User: I want to learn what makes a small helical binder better against one target. What are we working with?

Model: The target is a peptidase C39-like domain-containing protein from Lentibacillus amyloliquefaciens, and the binder is an 87-residue minibinder.
Target sequence: MPTGCEATSLAMLLGWGCDRPVSKFEVADALPKGDKVHITESGWRGAHPNKAFVGNPYTDSDDGSYGVFEGPILQTLETFMPGAGINLTGRPFKTILNIVRSGKPVLVWTTLEQRETFFGLSWTDEEGDETDWYENEHAVVLTGIEGNNIMAHDPHTGRAEHYDRVSFEQNWYALGCRAVTLRQAY
Starting binder sequence: RDDDDDDEEDEEKERLFREIRREKERLNSMQKAAGIKDPELLLEAWDVFRRVRRIMRKFDAGEPRKFEISELERLLRRIRELIRRIR

Co-folded model of the target and the binder:
Amino acid sequence: MPTGCEATSLAMLLGWGCDRPVSKFEVADALPKGDKVHITESGWRGAHPNKAFVGNPYTDSDDGSYGVFEGPILQTLETFMPGAGINLTGRPFKTILNIVRSGKPVLVWTTLEQRETFFGLSWTDEEGDETDWYENEHAVVLTGIEGNNIMAHDPHTGRAEHYDRVSFEQNWYALGCRAVTLRQAY
Amino acid sequence: RDDDDDDEEDEEKERLFREIRREKERLNSMQKAAGIKDPELLLEAWDVFRRVRRIMRKFDAGEPRKFEISELERLLRRIRELIRRIR
Repeated sequence: MPTGCEATSLAMLLGWGCDRPVSKFEVADALPKGDKVHITESGWRGAHPNKAFVGNPYTDSDDGSYGVFEGPILQTLETFMPGAGINLTGRPFKTILNIVRSGKPVLVWTTLEQRETFFGLSWTDEEGDETDWYENEHAVVLTGIEGNNIMAHDPHTGRAEHYDRVSFEQNWYALGCRAVTLRQAY
Repeated sequence: RDDDDDDEEDEEKERLFREIRREKERLNSMQKAAGIKDPELLLEAWDVFRRVRRIMRKFDAGEPRKFEISELERLLRRIRELIRRIR
């Protein structure tokens, strides 16, 4: 479940963009996958989450599986909807809100239940690239704005949720301002 | 059942969780700075990190009552012992 939130969120986004339902298992099948996190004499090692899903997306066991960021998500999006993915990572928060107001869903990285970030672990991949992982990393799909509330579909609860705008912005920023949307075909 | 006992137990679990998190961060820093050369200590570190990860996720999900105080106390002692042996 927790290791599948990104796949579930992407399936929701693709369901909006495609003329058919897309299951989280189809998405998980298509995601590039890399090494689980494990300890070595020289430190913690594993895939970089912006290069591949770290470990096994089908399990929630404590096997060193973690998750994935926007790079592999965009790569997977390309296989379902060539040319449709838009990388919003690093854009101003106002840009994210304007896109959501226009009626387009936005996949974002945030914290579980909008709690403050909770550092977990750092590791290095085979190329020497380091990453930090927060234990409460999560992904959701933003669907609307209503006053000071941001509306989202949350794969953890399986339903629509309302988040306080101020705390959501802080959590999004702390998770690296990561976001993805679709270029609508029309 | 006495509500004060439940509140006191929850506060103690929260306190133990914060200590576990702090000591895990110390272990992370020690491993990053110098590594862990002893294979048995590496295996213990692996098990400790996996168990801490499970606890952190359940606490973050609002489910601290799934853990006994004695279980948290044992884990905290394991982390502290591991830190001592690596030094």

User: How does the starting design sit on the target?

Model: Its placement is uncertain. The modelling doesn't settle on a pose that can be trusted, so no starting contact is worth naming. Keep in mind that every structure here is a computer prediction, and every verdict on binding is derived from those predicted structures, not from an experiment. Each substitution is judged against the best design so far, which I'll call the parent.

User: Let's begin in the binder's second helix, with A45W. A colleague thinks this variant binds more poorly than the parent. Is that right?

Model: Yes, your colleague's view matches the prediction: A45W is expected to bind less well, and the starting design remains the parent. The substitution trades a tiny side chain for the largest aromatic one. Neither version has a dependable pose, so the contacts can't say why. Bulk that finds no good place is one possibility.

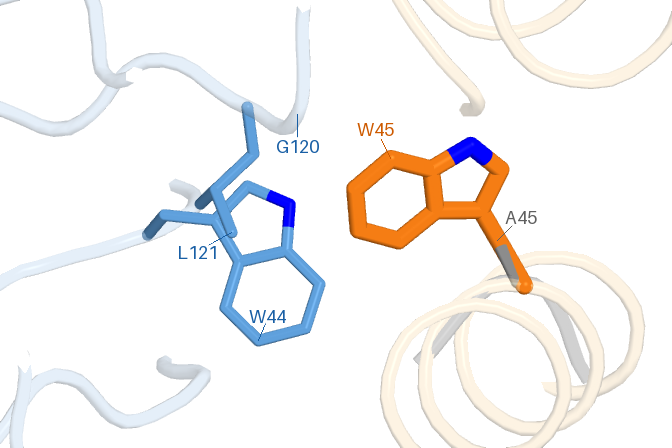
Close-up of A45W, with the old side chain in gray, the new one in orange and the target's Trp44, Gly120 and Leu121 in blue, the old binder laid onto the new pose. Here and below, any dashes link polar atoms that lie close in one sampled model; the text follows the consensus of the predictions, so the two can differ.

User: Now the first helix. What does K24F do to affinity for the target?

Model: It is predicted to raise it, so K24F is carried forward into a new parent. Lys24 has no reliable contact to describe beforehand. Phe24 sits against the target's Phe119. A plausible reason is that a greasy aromatic ring suits this phenylalanine-bearing strand better than a charged, flexible lysine does.

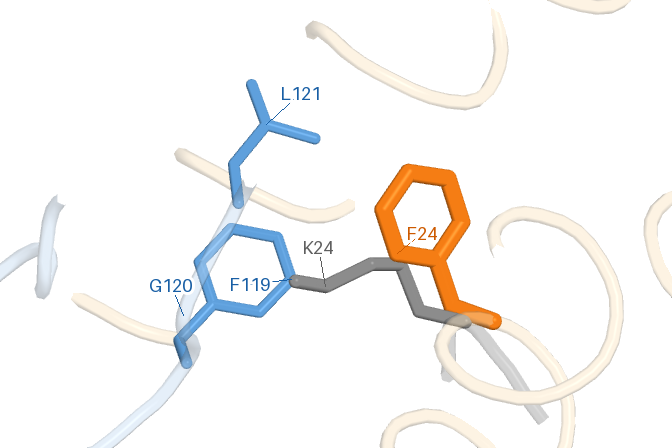
Close-up of K24F beside the target's Phe119, Gly120 and Leu121.

User: Next is the loop between the helices. What is the impact of I36V on binding strength?

Model: Predicted binding strength decreases, and the parent keeps Ile36. In the parent, the backbone of the binder's Ile36 hydrogen-bonds with the backbone of the target's Glu41. With Val36 the predicted placement is no longer trustworthy. Valine is only slightly smaller and just as hydrophobic, so the contacts don't really explain the loss.

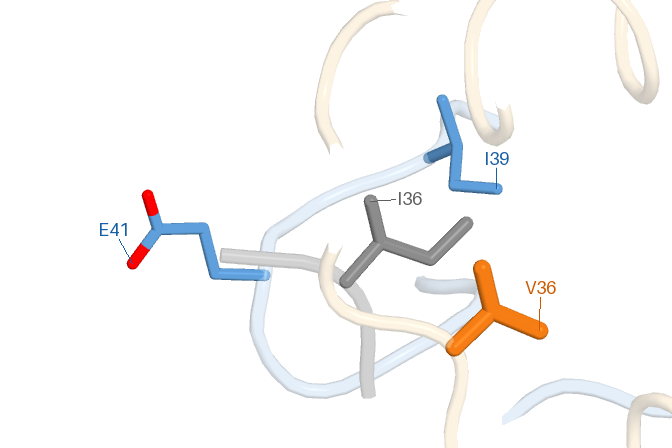
Close-up of I36V beside the target's Ile39 and Glu41.

User: Back in the second helix, does the R50N variant outperform the parent?

Model: No, it is predicted to underperform, and Arg50 stays. The binder's Arg50 only grazes the target's Asp62, while the Asn50 variant has no reliable pose at all. Asparagine is shorter and uncharged, so the likely cost is a positive charge near an acidic residue, though so light a contact makes that tentative.

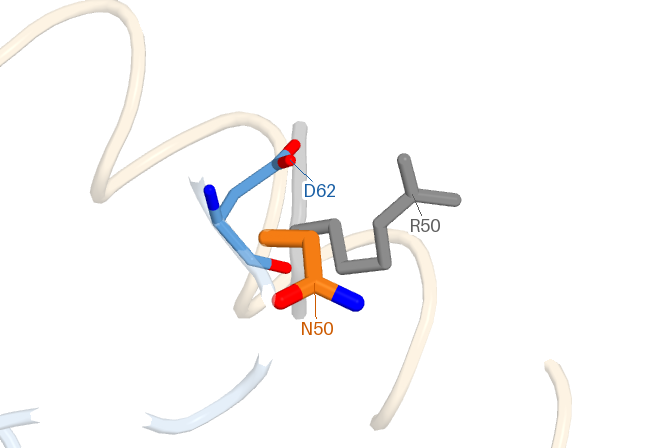
Close-up of R50N beside the target's Asp62.

User: Two turns further along that helix is Arg57. Would swapping the parent for the R57Y variant improve our hit?

Model: No, the prediction is a large setback, so Arg57 is kept. In the parent, the binder's Arg57 forms salt bridges with the target's Asp62 and Glu135 and also lies against Glu135. Tyr57 leaves the complex without a dependable pose. Tyrosine carries no positive charge to answer those two acids, which probably accounts for much of the loss.

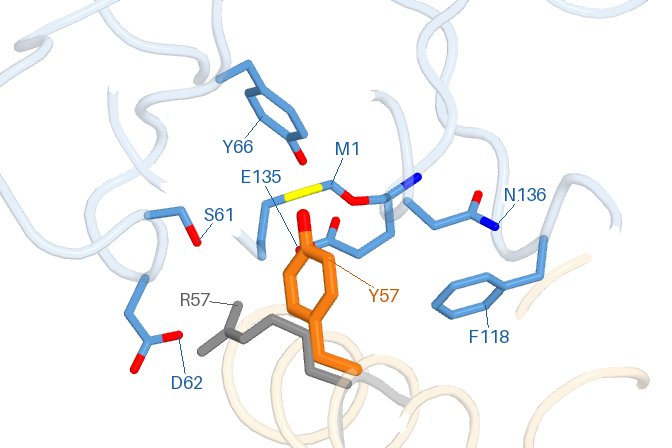
Close-up of R57Y, laid onto the parent's pose, beside the target's Met1, Ser61, Asp62, Tyr66, Phe118, Glu135 and Asn136.

User: Here is a round with three substitutions: E25S in the first helix, with D60N and A61Y in the second. What is the predicted outcome for complex formation?

Model: Complex formation is predicted to be favoured, and all three substitutions pass into the new parent. Position 25 makes no lasting contact before or after. At position 60, the binder's backbone keeps its hydrogen bond to the target's Arg115 and the side chain still rests against Phe118, but the salt bridge from Asp60 to Arg115 is gone. At position 61, alanine touches nothing steadily, whereas Tyr61 reaches the target's Leu112 and His156. That new aromatic contact may help, but the three changes arrive together and none can claim the gain.

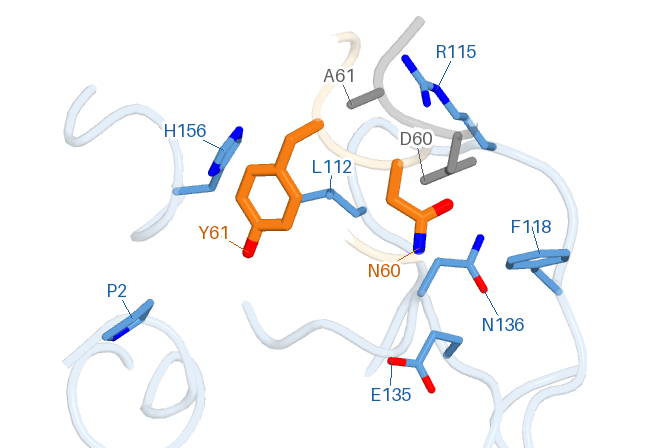
Close-up of D60N and A61Y beside the target's Pro2, Leu112, Arg115, Phe118, Glu135, Asn136 and His156.

User: Another pair: S29R in the first helix and M56N in the second. My colleague expects poorer binding than the parent. Do you agree?

Model: No, the pair is predicted to bind more strongly, and both substitutions are carried forward. Position 29 has no steady contact either way. The binder's Met56 lies against the target's Phe118 and Glu135, while Asn56 merely brushes those two and Asn136. Elsewhere, the binder's Asn60 picks up Leu112, and Gln31 shifts from Ile39 to Trp44, losing a hydrogen bond to the backbone of Thr40. Asn28 also gives up a hydrogen bond to Trp44. This mixed tally doesn't explain the improvement, and the two changes aren't separated.

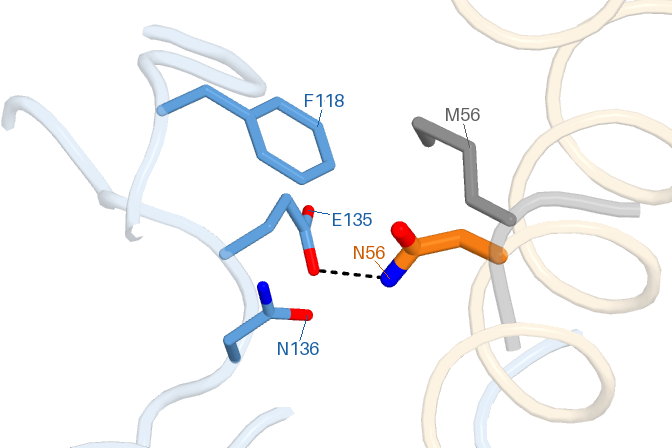
Close-up of M56N beside the target's Phe118, Glu135 and Asn136.

User: What does pairing R21I with R50L do to affinity?

Model: It is predicted to reduce it, so both arginines remain. In the first helix, the binder's Arg21 sits against the target's Phe118, and Ile21 moves to Phe119. In the second, Arg50 and Leu50 both lie against Asp62. The binder's Asn60 also exchanges Leu112 for Phe118. Leucine can't offer Asp62 a positive charge, and neither could the asparagine tried there earlier, so that loss may contribute. The pairing leaves the share of each change open.

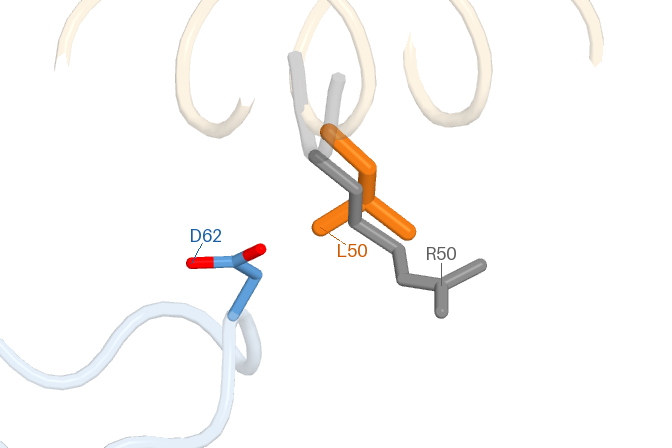
Close-up of R50L beside the target's Asp62.

User: What is the impact of Q31F plus L42T, one in each helix, on binding strength?

Model: Predicted binding strength decreases sharply, and the parent is unchanged. The binder's Gln31 both hydrogen-bonds to and lies against the target's Trp44. Phe31 still covers Trp44 and adds Ile39, but has no hydrogen bond. Leu42 rests on Ile39 and Glu41, whereas Thr42 has only a glancing touch on Ile39. Threonine's smaller, more polar side chain probably makes a weaker greasy contact, though the two effects can't be told apart.

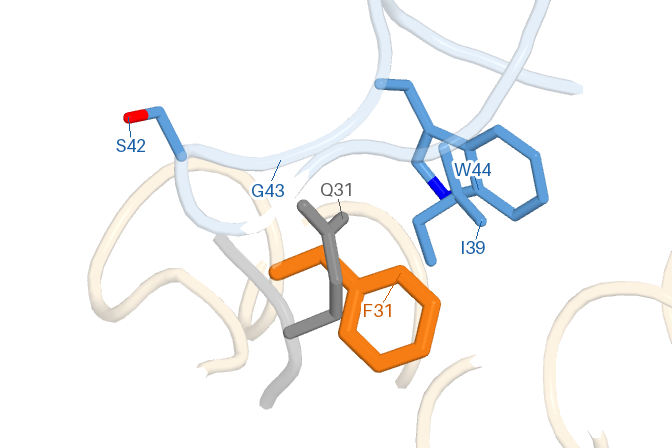
Close-up of Q31F beside the target's Ile39, Ser42, Gly43 and Trp44.

User: Position 56 again, this time alone. Does the N56E variant outperform the parent?

Model: No, it is predicted to underperform by a wide margin, so Asn56 stays. The binder's Asn56 has light contact with the target's Phe118, Glu135 and Asn136. With Glu56, the pose can't be trusted. A negative charge placed near the target's own Glu135 is likely to be repelled, and this single change makes the case cleaner than a paired one would.

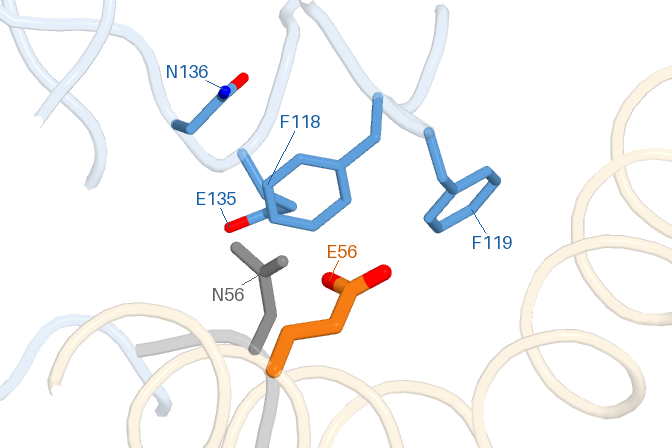
Close-up of N56E beside the target's Phe118, Phe119, Glu135 and Asn136.

User: Would swapping the parent for a variant with R53L and Y61N, both in the second helix, improve our hit?

Model: No, a large setback is predicted, and neither substitution is kept. The binder's Arg53 is busy: it lies against the target's Asp62, Tyr66 and Glu135, hydrogen-bonds to the backbone of Ser65 and forms a salt bridge with Glu135. Tyr61 covers Leu112 and His156. The variant has no reliable pose in which to find replacements. Leucine can neither form a salt bridge nor hydrogen-bond through its side chain, which may be costly here, but the loss of Tyr61 is mixed in.

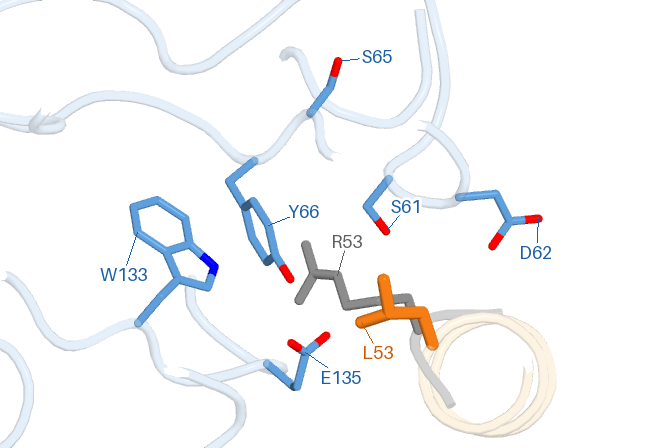
Close-up of R53L beside the target's Ser61, Asp62, Ser65, Tyr66, Trp133 and Glu135.

User: What is the predicted outcome of W46T, also in the second helix, for complex formation?

Model: Complex formation is predicted to be strongly disfavoured, so Trp46 remains. The binder's Trp46 lies against the target's Trp44, while Thr46 just skims Ile39. Gln31 moves from Trp44 to Ile39. New hydrogen bonds do appear, from Asn28 to Trp44 and from Asn60 to the backbone of Glu135, yet they don't rescue the prediction. The likeliest cost is the broad aromatic surface that a small threonine can't supply.

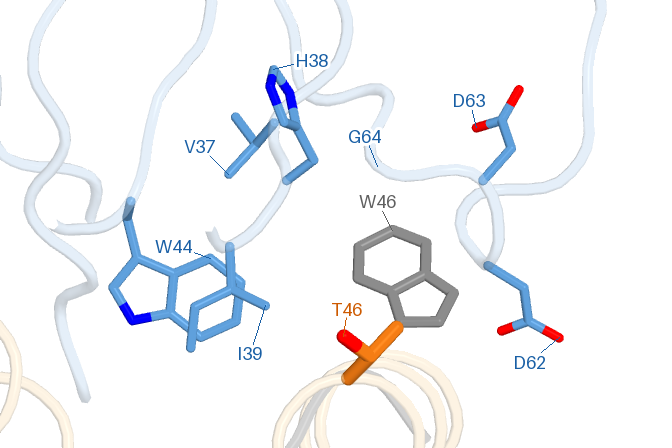
Close-up of W46T beside the target's Val37, His38, Ile39, Trp44, Asp62, Asp63 and Gly64.

User: In the first helix, my colleague thinks N28Y binds the target more poorly than the parent. Is that so?

Model: Yes, the prediction agrees, and the drop is large; Asn28 is retained. The contacts alone would suggest otherwise. The binder's Asn28 touches the target's Leu121, while Tyr28 lies against Phe119, Leu121 and Ser122 and hydrogen-bonds to Ser122. More contacts, then, but a worse prediction. Tyrosine's extra bulk may strain the fit, but nothing in the listed contacts shows it.

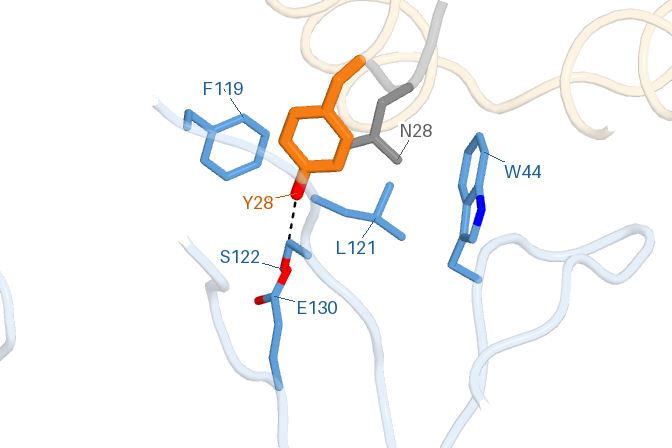
Close-up of N28Y beside the target's Trp44, Phe119, Leu121, Ser122 and Glu130.

User: What do F49Q and N56K, together in the second helix, do to affinity?

Model: They are predicted to reduce it greatly, and the parent keeps Phe49 and Asn56. The binder's Phe49 lies against the target's Trp44, Gly64, Tyr66 and Leu121. Gln49 keeps Trp44 and gains a hydrogen bond to Tyr66, but loses the rest. Lys56 gains a salt bridge with Glu135 and a hydrogen bond to its backbone, and Arg57 gains a salt bridge with Asp62. Those charged gains evidently don't compensate. Putting a polar side chain in a greasy spot at 49 may be the trouble, though the pair isn't separated.

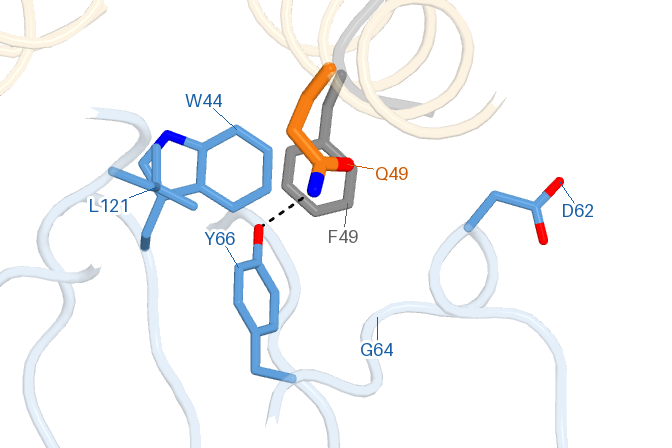
Close-up of F49Q beside the target's Trp44, Asp62, Gly64, Tyr66 and Leu121.

User: What is the impact of R53M, R54S and Y61K, all in the second helix, on binding strength?

Model: Predicted binding strength falls heavily, and none of the three is kept. The binder's Met53 barely reaches the target's Asp62, giving up Arg53's contacts with Tyr66, Ser65 and Glu135. Arg54 had only a faint contact with Asp62, and Ser54 has none that lasts. Lys61 loses Leu112 and His156. Asn56, Arg57 and Asn60 gain contacts with Asn136, Asp62 and Arg115 in turn, without making up the difference. As with leucine, methionine's lack of charge at 53 is a reasonable suspect, but only one of three.

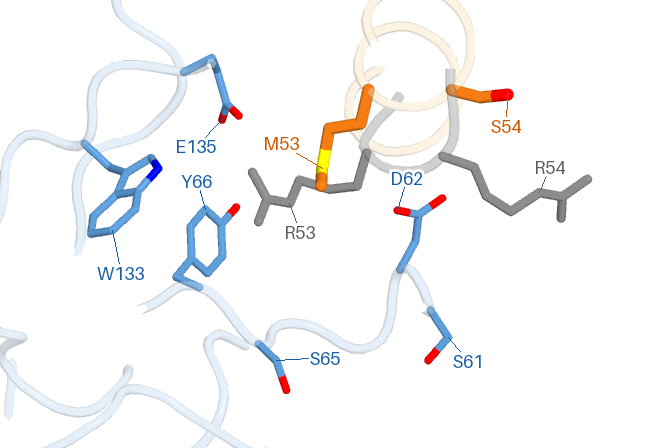
Close-up of R53M and R54S beside the target's Ser61, Asp62, Ser65, Tyr66, Trp133 and Glu135.

User: Does the variant with Q31E in the first helix and Y61K in the second outperform the parent?

Model: No, it is predicted to underperform, and Gln31 and Tyr61 stay. The binder's Glu31 keeps both the hydrogen bond and the contact with the target's Trp44, and adds Ile39. Lys61 again lacks a steady partner, and Asn60 leaves Leu112. Asn28 and Lys32 gain hydrogen bonds at Ser122, and Arg57 a salt bridge with Asp62. Since position 31 holds its contacts, the lost aromatic ring at 61 is the more visible change, but the pairing prevents a firm verdict.

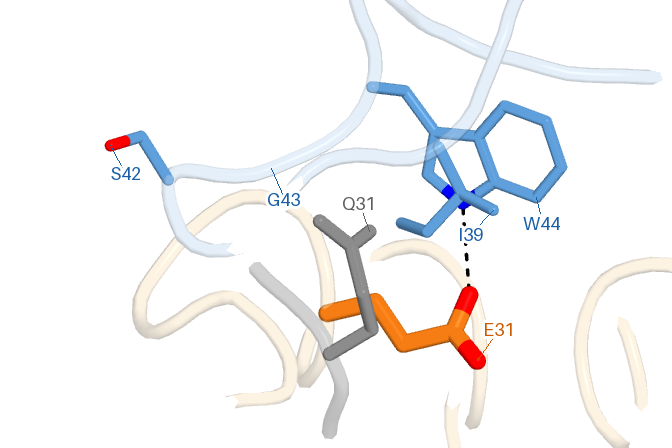
Close-up of Q31E beside the target's Ile39, Ser42, Gly43 and Trp44.

User: Would swapping the parent for the F49I variant improve our hit?

Model: Yes, a large improvement is predicted, and Ile49 enters the new parent. The binder's Ile49 keeps the target's Trp44 and Leu121 but gives up Gly64 and Tyr66. Arg53 gains a hydrogen bond to the backbone of Ser61, while Tyr61 lets go of Leu112. Isoleucine stays greasy in a smaller shape, which may fit better, but the contact list doesn't account for so big a gain.

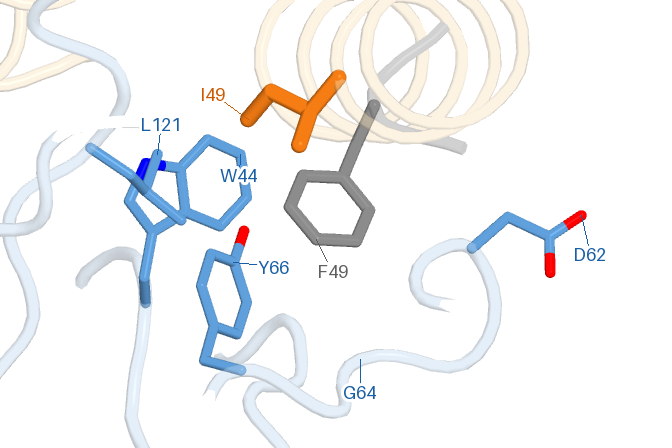
Close-up of F49I beside the target's Trp44, Asp62, Gly64, Tyr66 and Leu121.

User: And A45M, at the position where we tried tryptophan? What is the predicted outcome for complex formation?

Model: Complex formation is predicted to be favoured, and Met45 is carried forward. The binder's Ala45 rests on the target's Trp44, and Met45 touches it only lightly. Lys32 gains a salt bridge with Glu130, and Lys37 settles against Ser42 and Gly43. Against that, Asn28 loses Leu121, Gln31 loses Trp44 and Trp46 loses Val37. The new salt bridge may help, but the direct contacts at 45 don't explain the gain.

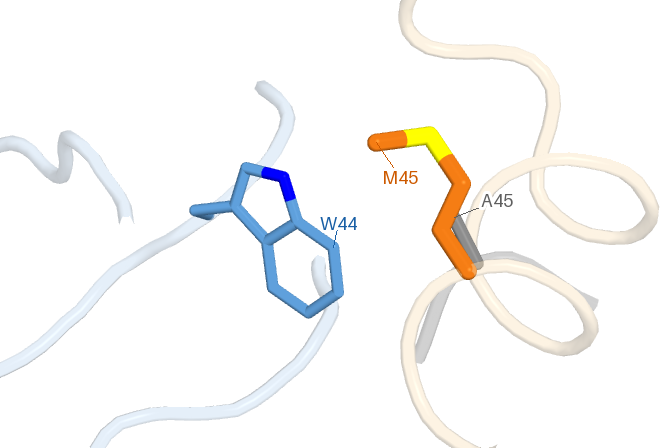
Close-up of A45M beside the target's Trp44.

User: Which design is the best overall, and how does it differ from the start?

Model: The last parent, with Met45, is the best overall and is predicted to be far better than the start. It carries K24F, E25S, S29R, A45M, F49I, M56N, D60N and A61Y, and its modelled pose is now a confident one.
Final binder sequence: RDDDDDDEEDEEKERLFREIRREFSRLNRMQKAAGIKDPELLLEMWDVIRRVRRINRKFNYGEPRKFEISELERLLRRIRELIRRIR

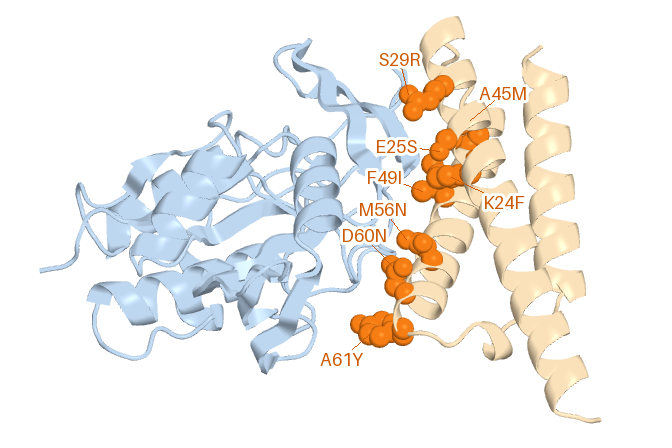
The whole final complex, with the target in pale blue, the binder in pale orange and the side chains that differ from the start as orange spheres.

User: So what does this target want from a binder?

Model: The predictions favor greasy side chains over the target's hydrophobic patches. Phe24 sits against Phe118 and Gly120, Leu42 and Trp46 cover the area around Trp44, and Ile49 bridges Trp44 and Leu121. The evidence is clearest at 24, 46 and 49, where single substitutions were tried. At 42, threonine came with another change.

Around the target's Asp62 and Glu135, they favor arginine. Arg57 has the cleanest support; Arg50 lost out to both asparagine and leucine, the latter in a pair. Arg53 reaches Ser61, Ser65, Tyr66 and Glu135 in the final pose, but its replacements always came with other changes. Lys32 answers Glu130 and Asp132, though it was never varied.

Some places favor a modest polar side chain. Asn56 is preferred over glutamate, and Asn28 over tyrosine. Gln31 looks worth keeping beside Trp44, though both of its replacements came in pairs. Tyr61, against His156, also seems useful, but it was never tested alone.

What to avoid, then, is a negative charge at 56, a small polar residue at 46, the loss of arginine at 57, and extra bulk at 28. Nor should contacts simply be counted: tyrosine at 28 gains them and fares worse, while isoleucine at 49 loses some and fares much better. Whether any of these designs truly binds remains unknown.